Interviewer: The target is a polyketide cyclase from Actinomycetota, or possibly one domain of it: MARYVTTIPSSKTPAEAFAYMADLRNFSEWDRNIIKVEQIEGNGPGLNTVFDITVRGMGGKPSVLRYKTVEFDEHTNILVKGRNTLFTSIDRVTVVPTATGCDVTYDAILTANWIVAPMNLVLGAVFNKVGNAATKGLRRVLA

The starting antibody Fv, numbered sequentially along each chain, is: VH: QITLKESGPTLVKPTQTLTLTCTFSGFSLSDGLVVDSWIRQPPGKALEWLALIGFFDSKYNNPSLKSRLTVTKDTSKNQVVLTMTNMDPVDTATYYCARVNANDPFLYWGQGTLVTVSS VL: DIQMTQSPSSLSTSVGDRVTITCRASQGIDEDLAWYQQKPGKAPKLLIYEATNLLSGVASRFSGSGSGTDFTFTISSLQPEDVATYFCQQDDSPPITFGQGTKLEIK

Folding the sequences together gives this model.
């Protein structure tokens, strides 16, 4: 598996930062690997809501993961789980108040499922590059 | 367009070694997230997964048959080869090759080839 | 090995009827289940992947549900072209295993 964790200081209130991050339809604004996000179940962000996220796959071909919000603690925590036949993604967003706004932590785990388990040996380098680009995007949208 | 085609003998005598080749086009084995699998179906019976070969030449054989099975791939020929030793009449089945791509969550199947094991 | 048990083993019903086929895994497999249609002399055709996701180009009358150990495949209104054998398949852990199949017939 591969994991990256980034914490972004923000001048937004915890509620503002949480609302932005909780809505997965906003993810294409800061993550350049995300081509589009489409809500499949529910209306807006919330527990048990489902989004299809289309990402740039290897070889440049689009790949879709279906994400379900499995934890939703307003203003503090979201956990989403995405998967398809080959990959499982577990992403956590936490928001902690600070004196000047909040700290937003994005903690992402990508695992190659057993069919392609040897991919887990090389995911780290690719995932770190994507994570570094995502961190730049997050600094921009959370400023 | 992705296509898979099984080739090899259709009649094998008991105790002989079966060699089947899967050739595919419209896609390359050198793509890093391609997994190729062999599956068989005895007449009127359930499908049985045999083996797969994937990224980093990783190999998984069905434990019930693992000593009889060898799977190899030749990326220059875009081929995967199944070898199954000590064939028996109970091994009579349609043999399929199939593949999974990282960008497609589902298995593509060849048309299958019936292999009969009899004296 | 994870055993996949389907029910019923065969089913005969009328055009327009709702068809329900169940699949039970001998241990939890999350949503790592697919449904296939197979007509005589043909390779299996994938209909549903990850328990609930209808493959593009597959008719909307087909659906799947369930997670963990208990899964259901449904045809909302049976059509003549749906006569086939249907089976489930898990890929949660090796070896990949298949249900024994449900033969669906009209009348």
């Amino acid at each position: 598996m591969a994991r990256y964790v980034t914490t972004i200081p923000s001048s937004k209130t915890p509620a503002e930062a949480f609302a932005y991050m909780a809505d997965l339809r906003n993810f294409s604004e800061w993550d350049r690997n995300i081509i589009k996000v489409e809500q499949i179940e529910g209306n807006g962000p919330g527990l048990n809501t489902v989004f299809d996220i289309t990402v740039r796959g290897m070889g440049g071909k689009p790949s879709v993961l279906r994400y379900k919000t499995v934890e939703f603690d307003e203003h503090t925590n979201i956990l989403v789980k995405g998967r398809n036949t080959l990959f499982t993604s577990i992403d956590r967003v936490t928001v902690v108040p600070t004196a000047t706004g909040c700290d937003v932590t994005y903690d992402a785990i990508l695992t190659a499922n057993w069919i392609v388990a040897p991919m887990n040996l090389v995911l780290g380098a690719v995932f770190n590059k994507v994570g570094n680009a995502a961190t730049k995007g997050l600094r921009r949208v959370l400023a | 367009q992705i296509t898979l085609k099984e080739s090899g003998p259709t009649l094998v005598k008991p105790t002989q070694t079966l060699t089947l080749t899967c050739t595919f086009s419209g896609f390359s084995l050198s793509d890093g997230l391609v997994v190729d699998s062999w599956i068989r179906q005895p007449p009127g019976k359930a499908l049985e997964w045999l083996a797969l070969i994937g990224f980093f030449d990783s190999k998984y054989n069905n434990p019930s048959l693992k000593s009889r099975l060898t799977v190899t791939k030749d990326t220059s020929k875009n081929q995967v080869v199944l070898t199954m030793t000590n064939m028996d009449p109970v091994d009579t089945a349609t043999y399929y090759c199939a593949r999974v791509n990282a960008n497609d969550p589902f298995l593509y199947w060849g048309q299958g080839t019936l292999v009969t094991v009899s004296s | 090995d994870i055993q996949m048990t389907q029910s019923p083993s065969s089913l005969s019903t009328s055009v327009g009827d709702r068809v329900t086929i169940t699949c039970r895994a001998s241990q939890g497999i999350d949503e790592d289940l697919a449904w296939y249609q197979q007509k005589p002399g043909k390779a299996p055709k994938l209909l549903i992947y990850e328990a609930t996701n209808l493959l593009s180009g597959v008719a909307s009358r087909f659906s799947g549900s369930g997670s963990g150990t208990d899964f259901t495949f449904t045809i909302s209104s049976l059509q003549p072209e749906d006569v086939a054998t249907y089976f489930c398949q898990q890929d949660d852990s090796p070896p990949i295993t298949f249900g024994q199949g449900t033969k669906l017939e009209i009348k």

Designer: All the structures and effects we discuss are computed predictions, plausible but untested by experiment.

Interviewer: Is the VL Pro94 to Ile variant a stronger binder than the starting design, our reference?

Designer: The reference has no reliable pose, so this CDR-L3 proline's contacts are unknown. The variant is predicted to be weaker. It cannot be placed reliably either, which leaves the cause open.

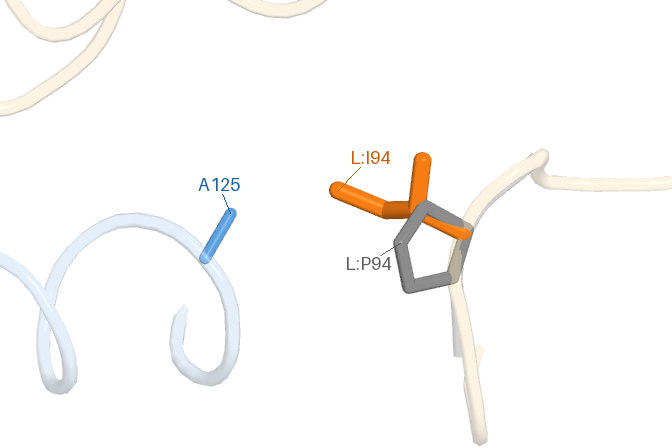
VL Pro94 to Ile near target Ala125, with the old binder laid onto the new pose, the old side chain gray, the new one orange and the target blue. Here and below, any dashes link polar atoms that lie close in one sampled model; a bond that most other predictions lack is treated as absent in the text.

Interviewer: I'm tempted to drop VH Tyr60 to Trp, in CDR-H2, from the panel. Would I miss a better binder?

Designer: No, predicted binding is about the same. Neither ring has contacts we can trust, and the reference keeps Tyr.

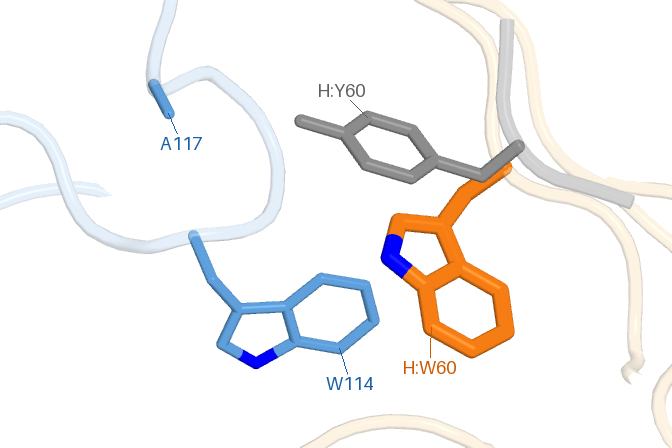
VH Tyr60 to Trp, with target Trp114 and Ala117.

Interviewer: If VL Ile96 to Leu, in CDR-L3, were the only difference from the reference, would binding remain the same?

Designer: No, it is predicted to decrease, so Ile stays. The two differ only in branching, which suggests shape matters, but both poses are too uncertain to show how.

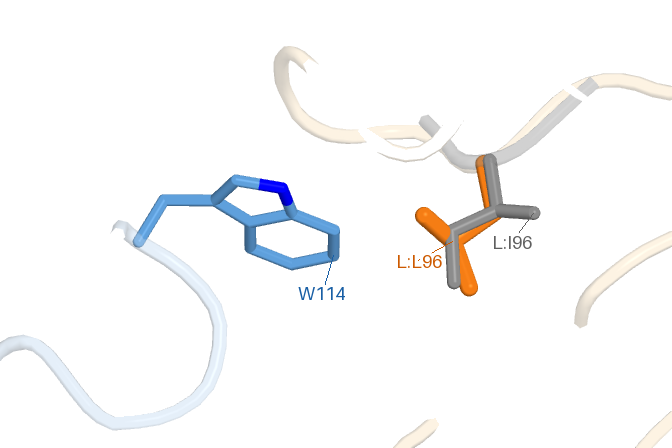
VL Ile96 to Leu, with target Trp114.

Interviewer: Does pairing VH Asn101 to Asp, in CDR-H3, with VL Asn53 to Ser, in CDR-L2, give a stronger binder?

Designer: Yes, it is predicted to be stronger, and it becomes the reference. There is now a credible pose, in which VH Asp101 forms a salt bridge with target Lys61 and VL Ser53 hydrogen-bonds to target Arg66. Both offer oxygen atoms to basic side chains, which may explain the gain, though neither mutation can be credited alone.

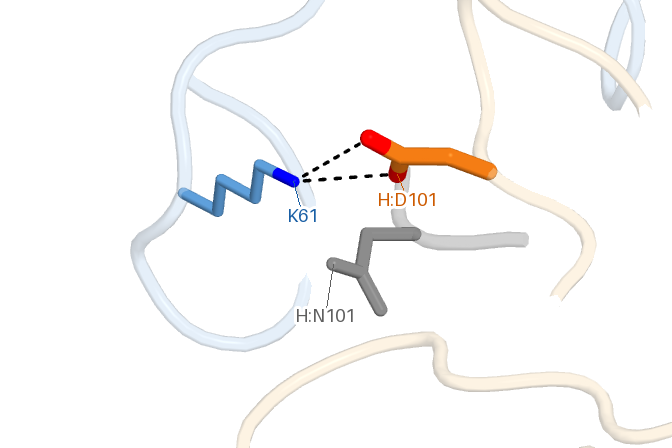
VH Asn101 to Asp near target Lys61, with the old binder laid onto the new pose.

Interviewer: VH Arg99 sits near another positive charge, target Lys61, and VL Pro94 rests against target Trp114. Would I miss a better binder by skipping VH Arg99 to Tyr with VL Pro94 to Tyr?

Designer: No, drop it. Predicted binding falls steeply, and the pose becomes uncertain again. Any relief from charge repulsion is apparently outweighed. Either original residue might support its loop's shape, but the pair does not tell us which matters.

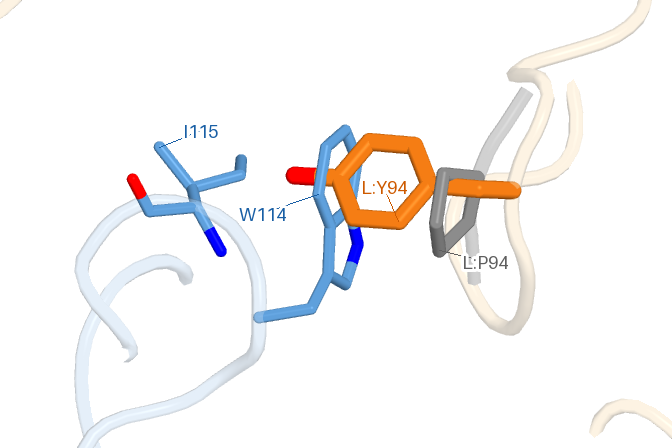
VL Pro94 to Tyr near target Trp114 and Ile115, with the variant laid onto the reference pose.

Interviewer: VH Asp104, in CDR-H3, only grazes target Thr85. With Asp104 to Tyr as the sole mutation, would binding stay the same?

Designer: No, it is expected to increase, and we carry Tyr forward. It also just grazes target Thr85, so the contacts do not explain the improvement.

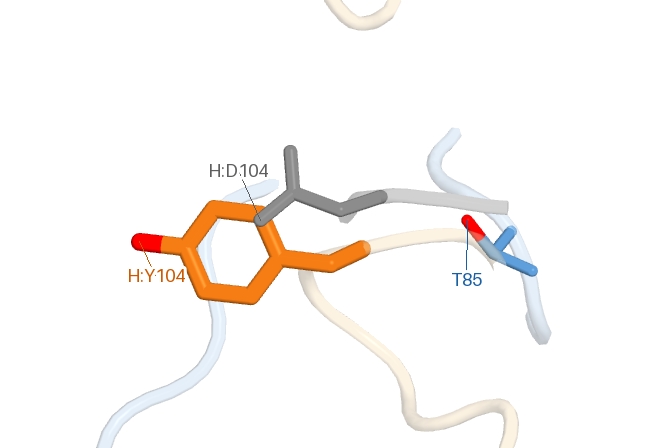
VH Asp104 to Tyr, with target Thr85.

Interviewer: VH Gly54, in CDR-H2, has no consistent contact with the target. Is the Gly54 to Thr variant stronger than the reference?

Designer: Yes, modelled binding is stronger, making this the new reference. Thr lightly touches target Ile115 and Val116. VH Phe56 gains packing against target Val116 and loses it against Val122, while VH Leu33 and Ser58 lose their respective contacts with target Met119 and Pro118. The benefit may come from resettling the binder around this hydrophobic stretch more than from Thr's own contacts.

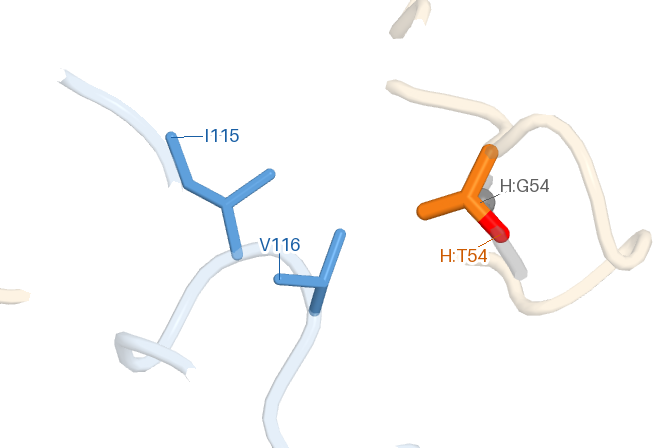
VH Gly54 to Thr, with target Ile115 and Val116.

Interviewer: VH Tyr104 still brushes target Thr85. If I leave out Tyr104 to Pro, do I lose a better binder?

Designer: No, it is predicted to bind about as well, so Tyr stays. Pro makes no lasting target contact. VH Thr54 and Tyr60 now pack against target Ile115, and VH Asn103 against target Val64, while VH Val100 loses target Thr85. Since the aromatic ring seems dispensable, the earlier gain here may have come from removing Asp.

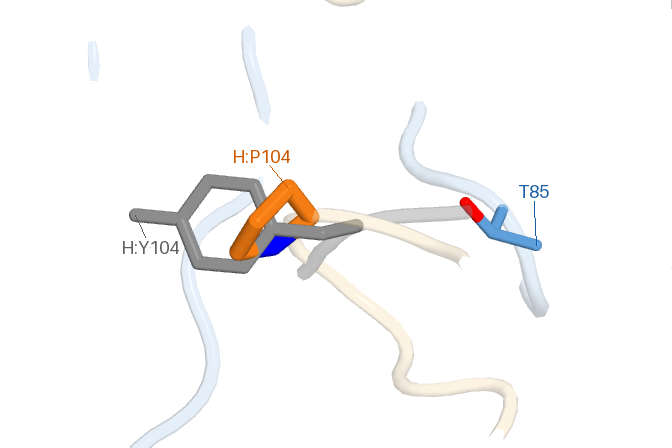
VH Tyr104 to Pro, with target Thr85.

Interviewer: Next door, VH Asn103 hydrogen-bonds to the backbone of target Val64. Would Asn103 to Arg leave binding unchanged?

Designer: No, predicted binding increases, and this becomes the reference. Arg forms a salt bridge with target Asp52 and lies against Val64, while VH Val35 gains contact with target Leu86. A long chain with a charged tip probably suits these neighboring nonpolar and acidic strand residues well enough to offset the positive target Arg66 nearby.

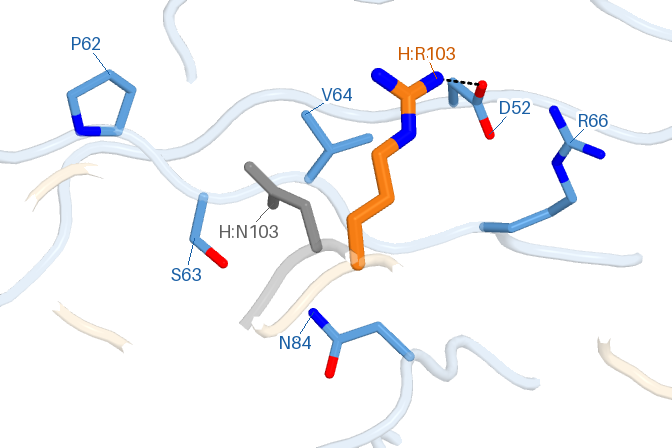
VH Asn103 to Arg, with target residues including Asp52, Val64 and Arg66.

Interviewer: VH Ala102, also in CDR-H3, packs against target Leu86 and shares a backbone-to-backbone hydrogen bond with target Thr85. Is Ala102 to Leu a stronger binder?

Designer: No, it is predicted to be far weaker, so we keep Ala. Leu retains both interactions and adds target Ser63 and Phe87, while VH Thr54 packs against target Ile115. Those contacts alone do not explain the loss. My inference is that Leu crowds a spot where the two backbones come close.

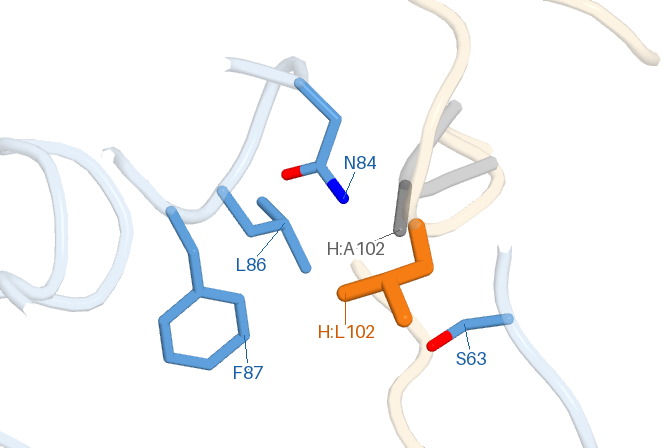
VH Ala102 to Leu, with target Ser63, Asn84, Leu86 and Phe87.

Interviewer: In CDR-H1, VH Asp31 skims target Lys61, and VH Val35 sits against target Leu86 and Ile115. I'm tempted to drop the variant combining Asp31 to Glu and Val35 to Thr. Would I miss an improvement?

Designer: No, drop it; computed binding declines. Glu still only skims target Lys61, and Thr keeps Ile115 but loses Leu86. Replacing a methyl with a hydroxyl may suit this greasy patch poorly, although Glu could also contribute.

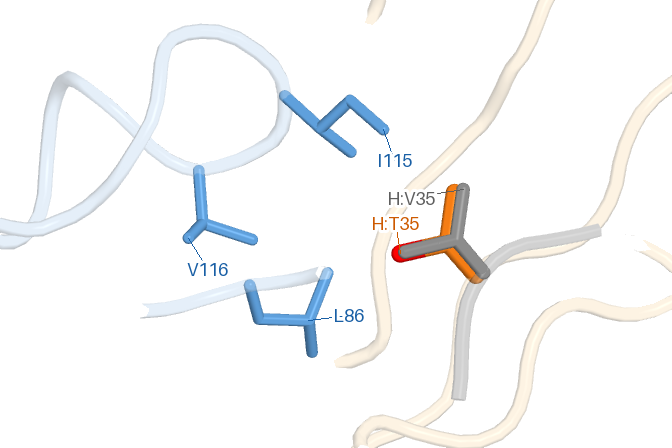
VH Val35 to Thr, with target Leu86, Ile115 and Val116.

Interviewer: VH Val100, in CDR-H3, leans on target Thr85. If Val100 to Met were the only difference, would binding hold steady?

Designer: Yes, it is predicted to stay about the same, and Val remains. Met packs against target Ile115 instead. VH Val35 loses target Leu86 and VH Tyr104 loses a backbone hydrogen bond to target Thr85, but VH Arg103 is no longer close to target Arg66. These changes may roughly cancel.

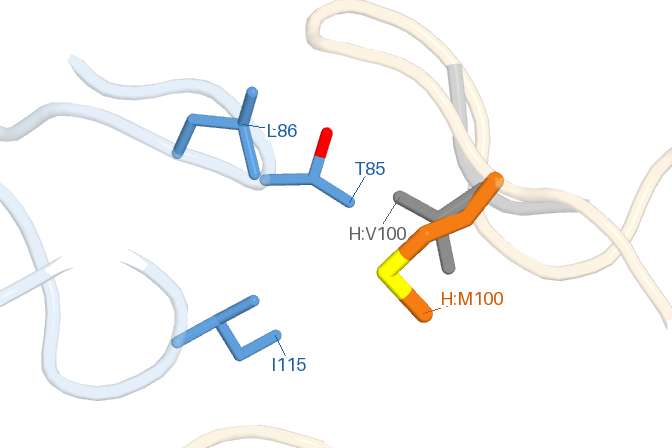
VH Val100 to Met, with target Thr85, Leu86 and Ile115.

Interviewer: Back at VH Val35, against target Leu86 and Ile115, does Val35 to Pro bind more strongly than the reference?

Designer: No, the prediction is much weaker, so Val stays. Pro keeps both contacts, VH Ala102 gains a backbone hydrogen bond to target Asn84, and VL Asp30 gains a salt bridge with target Lys81. However, VH Leu52 loses target Trp114, and VL Glu50 loses its salt bridge with target Arg83. Proline constrains the backbone and lacks an amide hydrogen, so it may distort the wider binding surface.

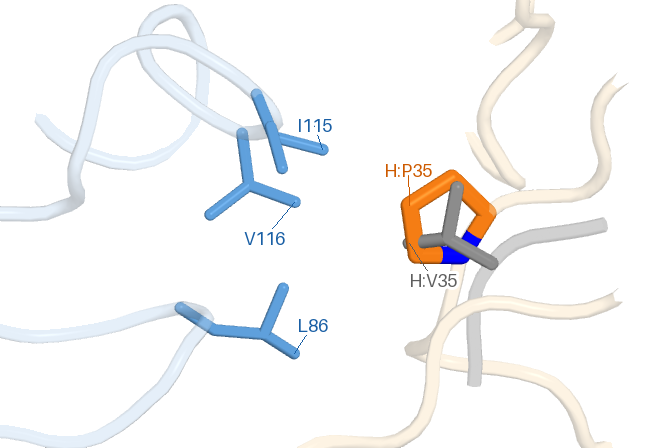
VH Val35 to Pro, with target Leu86, Ile115 and Val116.

Interviewer: VL Ser93, in CDR-L3, makes only glancing contact with target Trp114. Would omitting VL Ser93 to Trp together with VH Val35 to Phe cost me a better binder?

Designer: No, leave it out; predicted binding drops sharply. The new Trp still hardly meets target Trp114, while Phe reaches target Val116 as well as Leu86 and Ile115. VH Leu33 gains target Leu86, and VH Tyr60 packs against target Ile115 and hydrogen-bonds to its backbone. But VH Leu52, Phe55 and Val100 lose target Trp114, Met119 and Thr85, respectively. Added bulk may displace that packing, though either mutation could be responsible.

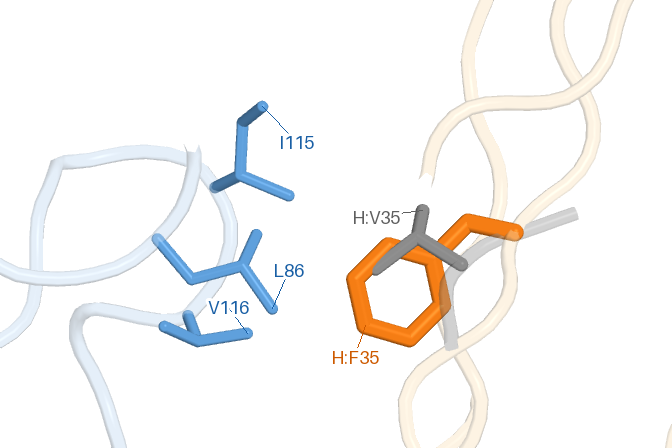
VH Val35 to Phe, with target Leu86, Ile115 and Val116.

Interviewer: Which design ranks highest overall?

Designer: The one carrying VH Gly54 to Thr, Asn101 to Asp, Asn103 to Arg and Asp104 to Tyr, plus VL Asn53 to Ser. It is predicted to bind far better than the start, with moderate confidence in its interface.

Its sequence is: VH: QITLKESGPTLVKPTQTLTLTCTFSGFSLSDGLVVDSWIRQPPGKALEWLALITFFDSKYNNPSLKSRLTVTKDTSKNQVVLTMTNMDPVDTATYYCARVDARYPFLYWGQGTLVTVSS VL: DIQMTQSPSSLSTSVGDRVTITCRASQGIDEDLAWYQQKPGKAPKLLIYEATSLLSGVASRFSGSGSGTDFTFTISSLQPEDVATYFCQQDDSPPITFGQGTKLEIK

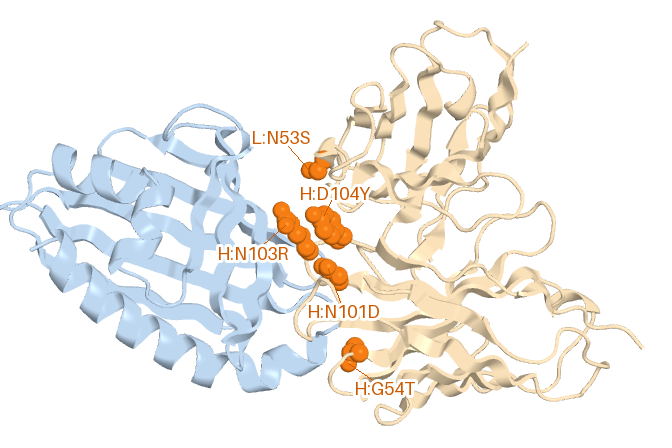
The whole final complex, with the target pale blue, the binder pale orange and side chains that differ from the start as orange spheres.

Interviewer: So what does this target want from a binder?

Designer: The predictions favor hydrophobic cover for the target's loop and helix from Trp114 to Met119. VH Leu52 and VL Pro94 and Ile96 surround target Trp114, VH Phe55 and Phe56 cover the helical end, and VH Val35 spans target Leu86 and Ile115. CDR-H3 holds target Thr85 through VH Val100 packing and backbone hydrogen bonds from VH Ala102 and Tyr104.

On the strands, they favor complementary polar groups: VH Arg103 for target Asp52, and VL Asp32 and Glu50 for target Arg83. VL Ser53, which meets target Arg66, is favored jointly with VH Asp101, although the latter's salt bridge is not among the final contacts.

They also prefer Thr over Gly at VH 54, and Tyr or Pro over Asp at VH 104. They argue against Ile at VL 94, Leu at VL 96 and replacing VH Arg99 and VL Pro94 together with Tyr. Above all, they favor a small residue at VH 102 and a compact, nonpolar one other than proline at VH 35, even when a larger side chain would touch more of the target.